# Side-chain substitutions in a minibinder against a VCBS repeat-containing protein

The target was a VCBS repeat-containing protein from Rhodocyclales.

Target sequence: MACAAPQSLEEGLFGGITAEALPMADRREIAEQIAVGDYALTLRNGQVEVADAICAGKATLPVVKVLDLNGDGAPEVLVQAGNACSHGTTGRGVWLFVRQDGRWRAEINVVAALAEVALTRTGGWSDLHLMGRSHCIGLWTRAGGDYGYARSIHPDGSPCTP

Starting binder sequence: MTIEELVDLIMLLFYMYISRKKAKEIEENFDLEIVEKLLEQLEEYEDEIVNNPEYHYVVEPFDTVIYYLRRFRYKLLKRR

Predicted structure:
Amino acid sequence: MACAAPQSLEEGLFGGITAEALPMADRREIAEQIAVGDYALTLRNGQVEVADAICAGKATLPVVKVLDLNGDGAPEVLVQAGNACSHGTTGRGVWLFVRQDGRWRAEINVVAALAEVALTRTGGWSDLHLMGRSHCIGLWTRAGGDYGYARSIHPDGSPCTP
Amino acid sequence: MTIEELVDLIMLLFYMYISRKKAKEIEENFDLEIVEKLLEQLEEYEDEIVNNPEYHYVVEPFDTVIYYLRRFRYKLLKRR
């Protein structure tokens, strides 16, 4: 049997996540953050859509992962969502939410087809590979107290010029 | 402008926007006329960028740059 349609943005994003993995207050705060700003999301007609009315009726099909990127046992949250209306031909975007000083922030919110946790680390935090149609991988690191684009690399880590 | 020149500019603007520190420099140096001309060029070449395998690496940069330029145009129009 299919599950009932979500009744809130929070439910549309996190309905498949256990309370142990991500407490309800954190879910609410992240949903509030993702509902404003670039590529803002909303619930419309039982599905997660981009809030801009020009994209009404178009599902974003969110994929949400709860991660531990620095090994401290506290969660980080990766959201992948979007469609051609909001994110062009790439069709997807990547958000990364990190809680710092008692608040969640989107340290990443960019157009990218896919994000993966890299095997490399910077300053105690896992690096991220953001990927798309390019033969280069976008390497994102948390060297300066939040995640930022560092450089483009080949899969072996060597410099890649797009 | 040729497509090669436009692609070079797309890549430059892309890396400036995603660095966050440099996005302000774009907004301080571009006026409405420049932004509208760039958007016209992006829209003119969209099909070639999307459909030509030679330019597949440009697609994510293209989508990023056009999004931010459209938002900046909106900000500039509100000031008038």
């Amino acid at each position: 049997m299919a599950c009932a349609a979500p009744q809130s943005l929070e439910e549309g994003l996190f309905g498949g996540i256990t309370a142990e993995a991500l407490p309800m207050a954190d879910r609410r705060e992240i949903a509030e953050q993702i509902a404003v700003g670039d590529y803002a999301l909303t619930l419309r007609n039982g599905q997660v859509e981009v809030a801009d009315a020009i994209c009404a009726g178009k599902a974003t099909l969110p994929v949400v992962k709860v991660l531990d990127l620095n090994g401290d046992g506290a969660p980080e949250v990766l959201v992948q969502a979007g469609n051609a209306c909001s994110h062009g031909t790439t069709g997807r975007g990547v958000w990364l939410f990190v809680r710092q000083d008692g608040r969640w922030r989107a340290e990443i919110n960019v157009v990218a087809a896919l994000a993966e946790v890299a095997l490399t680390r910077t300053g105690g935090w896992s690096d991220l590979h953001l990927m798309g149609r390019s033969h280069c991988i976008g390497l994102w690191t948390r060297a300066g107290g939040d995640y930022g684009y560092a450089r483009s690399i080949h899969p072996d880590g060597s410099p890649c010029t797009p | 402008m040729t497509i090669e020149e436009l692609v070079d500019l797309i890549m430059l603007l892309f890396y400036m926007y995603i660095s966050r520190k440099k996005a302000k420099e774009i907004e301080e140096n571009f006026d409405l006329e420049i932004v509208e001309k760039l958007l016209e060029q992006l829209e003119e070449y969209e099909d070639e960028i999307v459909n030509n395998p030679e330019y597949h690496y440009v697609v994510e940069p293209f989508d990023t740059v056009i999004y931010y330029l459209r938002r900046f145009r909106y900000k500039l129009l509100k000031r008038r």

All structures and binding effects described here were computed, and none was measured.

## 1. I to V at position 18

The starting design served as the first reference. Its I18, in helix 1, lay against the target's W140 and Y149. Changing I to V at position 18 was predicted to weaken binding greatly, and the variant could not be placed on the target with confidence. Valine is one carbon shorter and may not have reached far enough toward these aromatic rings.

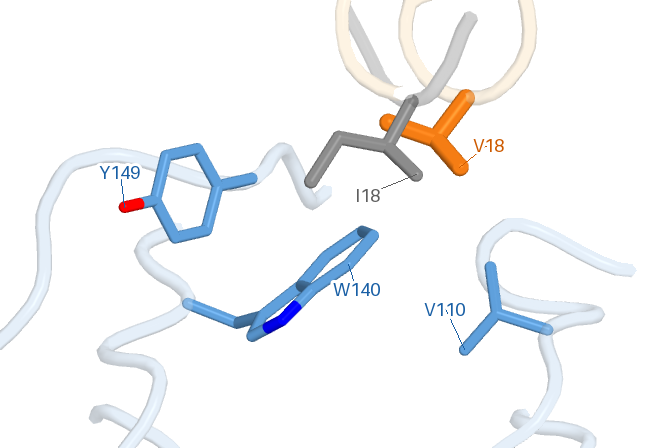
I to V at binder position 18 near target V110, W140 and Y149, with the old side chain gray, the new one orange and target residues blue. Throughout, dashed lines are the polar contacts of just the one model drawn; the text follows the consensus of the predictions, so the two can differ.

## 2. Y to F at position 67

The binder's Y67, in helix 4, touched the target's D38 and Y39 and hydrogen-bonded to the Y39 backbone. With Y to F at position 67, the design was far inferior by the score and had no reliable binding mode. Phenylalanine lacks only the hydroxyl, which suggested that the ring needed its hydrogen-bonding tip at this loop.

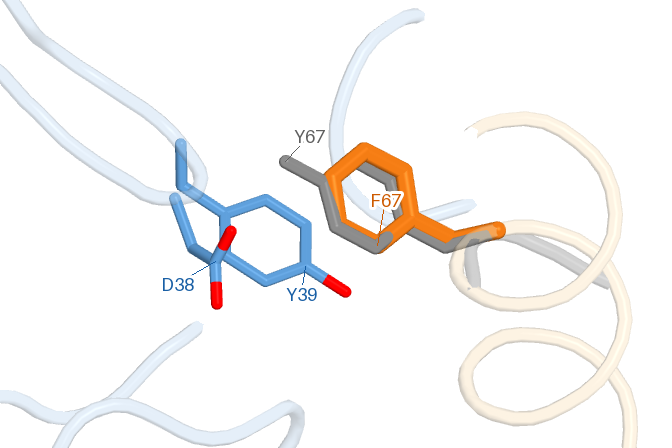
Y to F at position 67, with the variant overlaid on the reference pose beside target D38 and Y39.

## 3. V to S at position 50

In helix 3, the binder's V50 rested on the target's T89, while its backbone formed a hydrogen bond with target R133. Substituting V to S at position 50 sharply weakened predicted binding and left the pose uncertain. Serine offers the same backbone groups, so the likelier cause was the loss of a branched, nonpolar side chain, either against T89 or within the binder's fold.

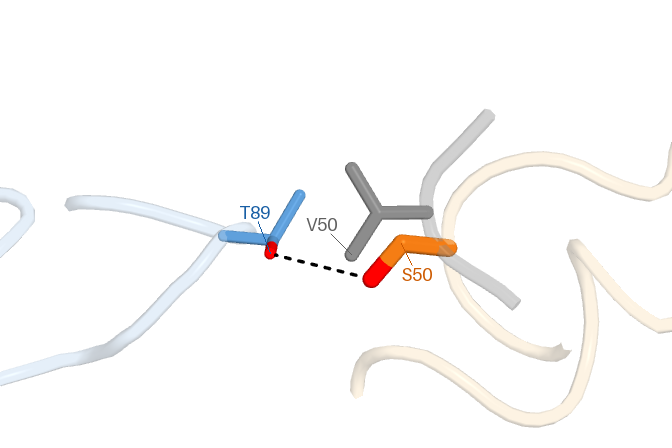
V to S at position 50, shown with target T89.

## 4. Y to G at position 68

The binder's Y68, in helix 4, both leaned on and hydrogen-bonded to the target's D38. The substitution Y to G at position 68 was inferior by the score, and no dependable pose emerged. Glycine removes the whole side chain and favors helices poorly, so the cost could have come from lost bulk or a looser helix, without the hydrogen bond being responsible.

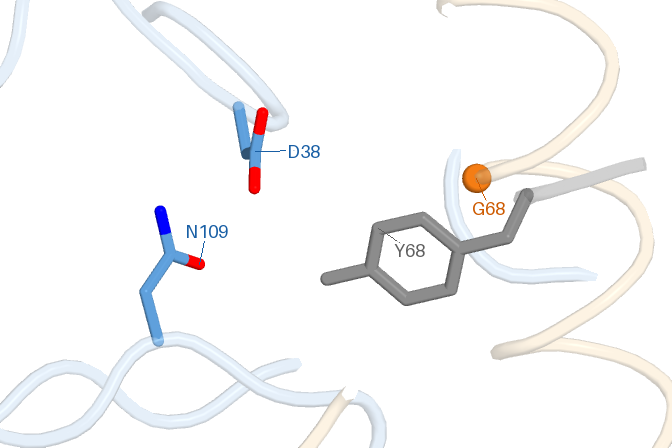
Y to G at position 68, shown with target D38 and N109.

## 5. R to D at position 71

Farther along helix 4, the binder's R71 formed a salt bridge with the target's D38. Changing R to D at position 71 was predicted to weaken binding severely. The complex could not be modelled confidently. A long, positive side chain had become a short, negative one, which probably replaced attraction to D38 with repulsion.

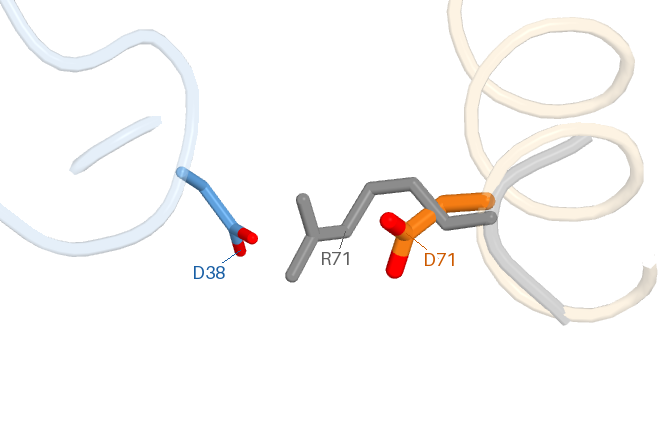
R to D at position 71, with the variant overlaid on the reference pose beside target D38.

## 6. H to N at position 56

The binder's H56, in helix 4, lay against the target's R133. The substitution H to N at position 56 was predicted to strengthen binding, and this variant became the reference. N56 touched the same arginine, so the contacts did not explain the gain. A small, neutral amide may simply have fitted beside R133 more comfortably than an imidazole ring.

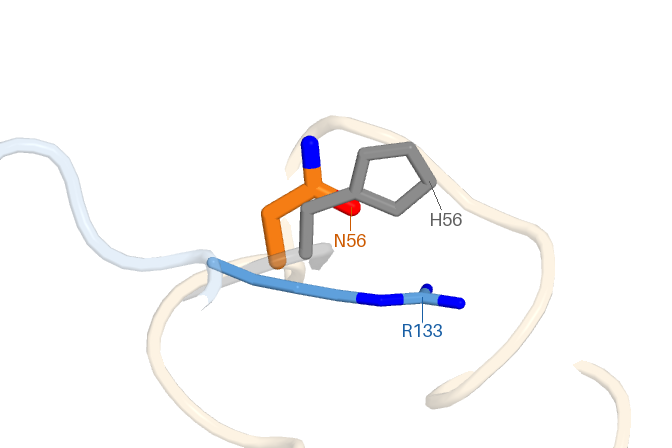
H to N at position 56, shown with target R133.

## 7. Y to R at position 67

In the reference, now carrying N56, the binder's Y67 still met the target's D38 and the backbone of Y39. The design with Y to R at position 67 was much inferior by the score, and its placement was unreliable. Although arginine can donate hydrogen bonds and pair with aspartate, it apparently could not stand in for a rigid ring bearing a hydroxyl.

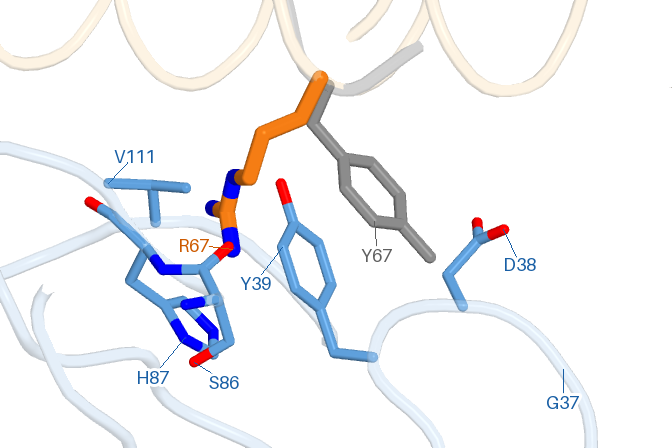
Y to R at position 67, with the variant overlaid on the reference pose among target residues including D38, Y39 and H87.

## 8. Y to K at position 57

The binder's Y57, in helix 4, sat against the target's S134 and P162. A large weakening of binding was predicted for Y to K at position 57, with no trustworthy pose. Aromatic faces pack well on proline rings, and a narrow, charged lysine probably offered P162 a poorer surface.

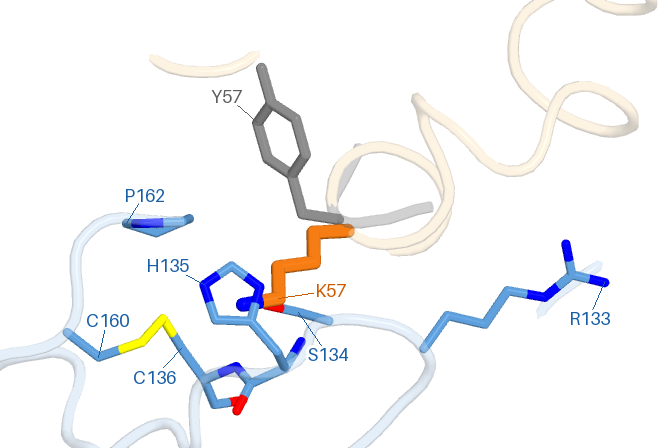
Y to K at position 57, with the variant overlaid on the reference pose near target R133, S134 and P162.

## 9. Y to M at position 57

The same tyrosine, touching target S134 and P162, was next changed from Y to M at position 57. This variant was far inferior by the score and also lacked a well-defined binding mode. Methionine is uncharged and hydrophobic, so lysine's charge was unlikely to be the whole explanation for the previous result. Both side chains lack tyrosine's broad, flat ring.

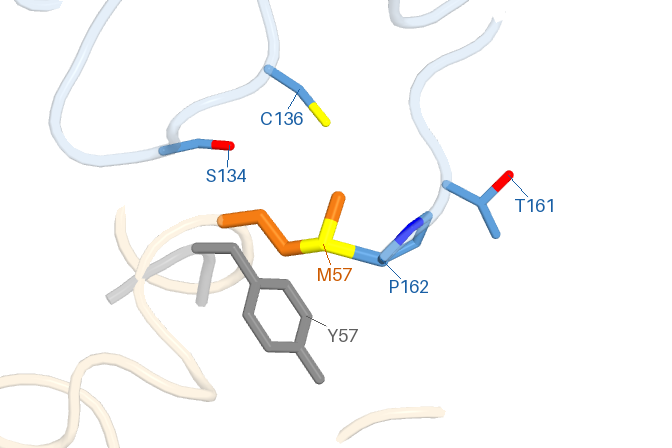
Y to M at position 57, shown with target S134, C136, T161 and P162.

## 10. V to Y at position 59

From helix 4, the binder's V59 contacted T89 and R133, on two different target loops. Changing V to Y at position 59 greatly weakened predicted binding, and the binder's position became uncertain. The space by these loops may have suited a compact side chain and been too tight for tyrosine.

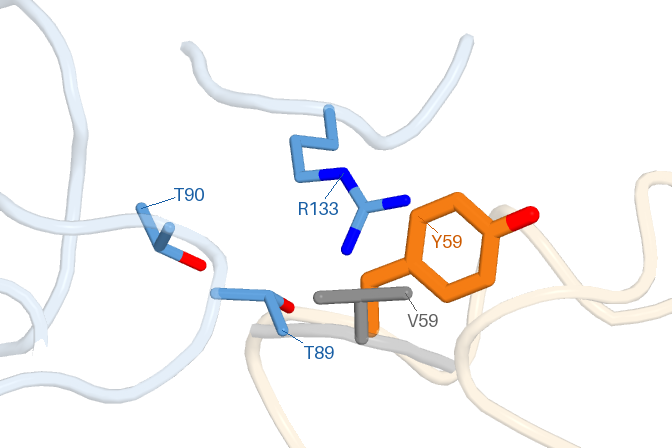
V to Y at position 59, shown with target T89, T90 and R133.

## 11. Y to K at position 67

This trial changed Y to K at position 67, where the binder's tyrosine touched target D38 and bonded to the Y39 backbone. Binding was predicted to weaken markedly, and no convincing pose was found. Together with the phenylalanine and arginine variants, this suggested that neither a ring alone nor a flexible, positive donor sufficed. Tyrosine combines a ring and a donor in fixed geometry.

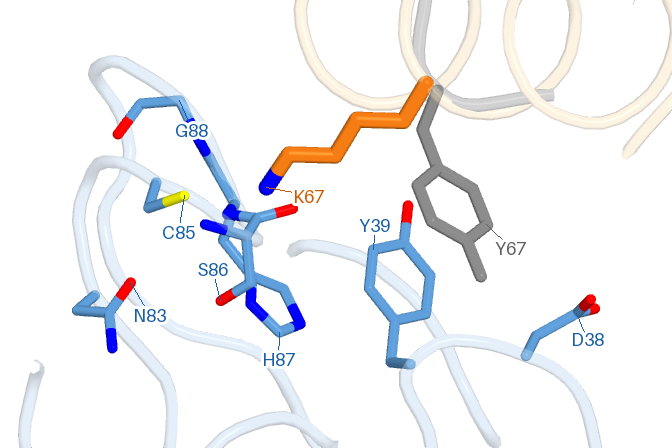
Y to K at position 67, with the variant overlaid on the reference pose among target residues including D38, Y39 and H87.

## 12. Y to Q at position 15

In the reference, the binder's Y15 in helix 1 lay against the target's Y149. The substitution Y to Q at position 15 proved far inferior by the score and could not be positioned reliably. Glutamine remains able to form hydrogen bonds, so the missing element was probably the contact between two aromatic side chains.

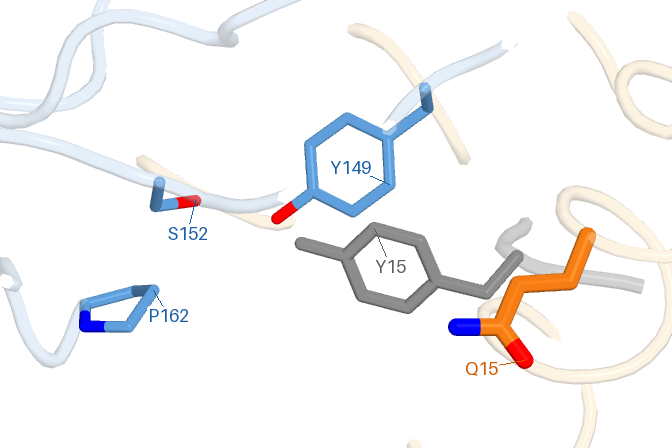
Y to Q at position 15, shown with target Y149, S152 and P162.

## 13. R to H at position 71

The binder's R71, salt-bridged to target D38, was changed from R to H at position 71. Predicted binding weakened steeply, and the pose was again in doubt. Histidine is shorter than arginine and mostly uncharged at neutral pH. Avoiding a negative charge therefore seemed insufficient, and the position probably needed arginine's reach, its charge or both.

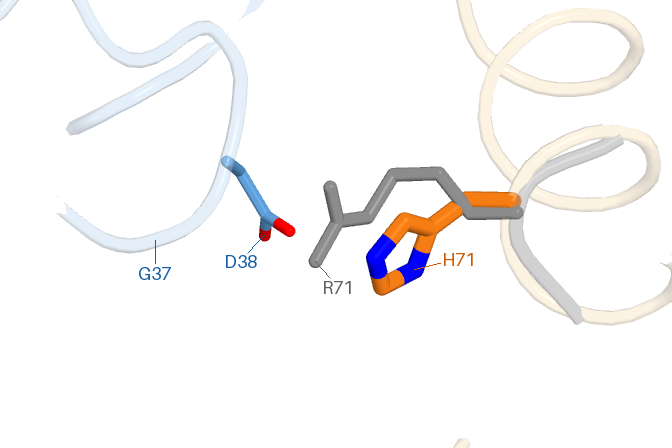
R to H at position 71, with the variant overlaid on the reference pose beside target G37 and D38.

## 14. Y to R at position 57

This trial changed Y to R at position 57, where the binder's ring met target S134 and P162. The variant was inferior by the score, though less so than those with lysine or methionine.

R57 still touched P162 and hydrogen-bonded to its backbone, while its own backbone bonded to S134. Elsewhere, the binder's M11 gained contact with target Y149, and binder F14 with target V110 and W140. However, binder Y15 left Y149, and binder V50 and V59 both left target T89. Arginine's flat guanidinium group may have partly imitated the ring, without preserving the surrounding fit.

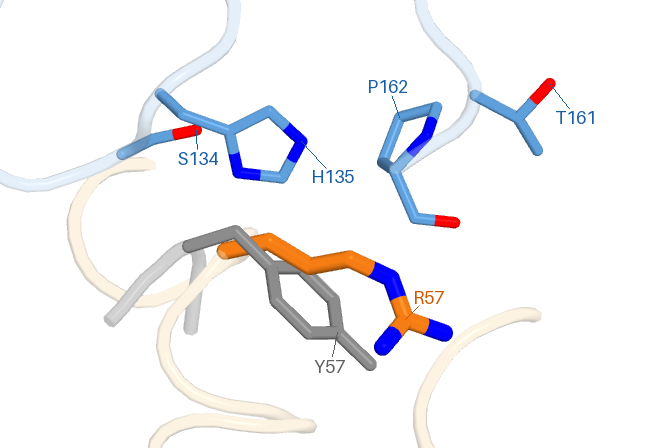
Y to R at position 57, shown with target S134, H135, T161 and P162.

## 15. V to Q at position 59

The binder's V59, lying against target T89 and R133, was changed from V to Q at position 59. The substitution was predicted to weaken binding. The binder adopted a different pose, in which Q59 hydrogen-bonded to the target's K58 and no longer met valine's partners. Like tyrosine, glutamine is longer and more polar than valine, and it probably fitted the original site poorly.

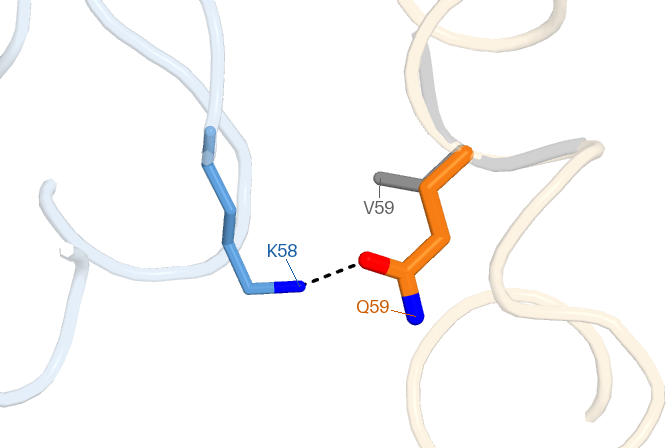
V to Q at position 59, with the reference binder overlaid on the variant's pose and target K58 drawn.

## 16. Y to F at position 68

The binder's Y68 touched the target's D38 and hydrogen-bonded to it. Changing Y to F at position 68 was predicted to strengthen binding greatly, and the variant became the reference.

F68 itself made no persistent contact with the target, but the pose shifted. The binder's Y17 gained a hydrogen bond to the backbone of target N109, binder R20 met target R105 despite their like charges, and binder T64 settled against target V110. Three contacts disappeared, those of binder I18, Y57 and V59 with target Y149, S134 and T89, respectively.

Removing the hydroxyl may have released a link to D38 that held the binder in a less favorable position. Since glycine had fared poorly here, the ring, or at least a helix-compatible side chain, probably still supported the binder's structure.

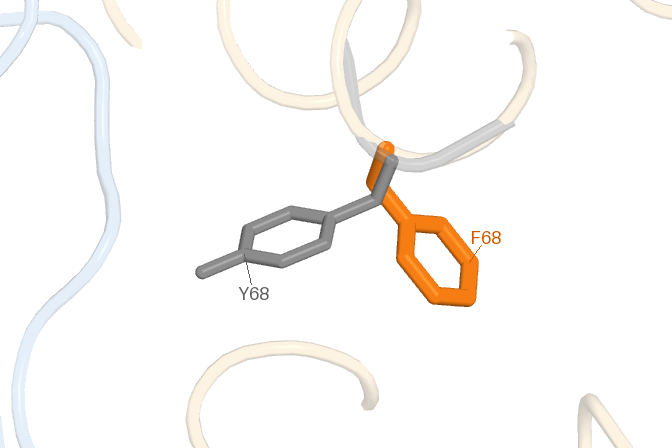
Y to F at position 68, with the preceding reference overlaid on the variant's pose and no target residue near enough to draw.

## The resulting design

The best design carried two substitutions, H to N at position 56 and Y to F at position 68. It was far superior to the starting design by the score, and its interface was predicted with confidence.

Final binder sequence: MTIEELVDLIMLLFYMYISRKKAKEIEENFDLEIVEKLLEQLEEYEDEIVNNPEYNYVVEPFDTVIYFLRRFRYKLLKRR

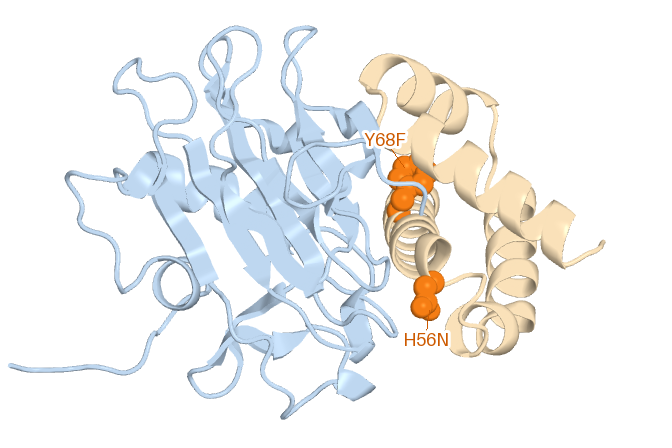
The whole final complex, with the target pale blue, the binder pale orange and the side chains that differ from the start as orange spheres.

## What the predictions favor against this target

Helix 4 carried most of the modelled interface. The binder's D63 hydrogen-bonded to target T90 and the backbones of T89 and T90, while binder E60 and T64 bonded to the backbones of target R133 and V111. These three positions were never varied, so the case for their polar side chains rests on the structure alone.

Around them, the predictions favored compact valines at binder positions 50 and 59 and asparagine at 56, all near target R133. They favored tyrosine at 57 against target P162, tyrosine at 15 against target Y149, and isoleucine at 18 against target W140.

Tyrosine at 67 and arginine at 71 were also preferred, although both were tested before the pose shifted. In the final model, Y67 touched target H87 and hydrogen-bonded to N109, while R71 bonded to the backbone of target V36. The binder's R70 and Y74 then covered the loop from V36 to Y39. Position 68 did best with phenylalanine, despite having no lasting target contact.

The predictions argued against shortening I18, making position 50 small and polar, enlarging V59, removing the rings at 15, 57 or 67, placing aspartate or histidine at 71, and putting glycine at 68. Hydroxyls had to be judged individually: removing the one at 67 greatly weakened predicted binding, whereas removing the one at 68 greatly strengthened it.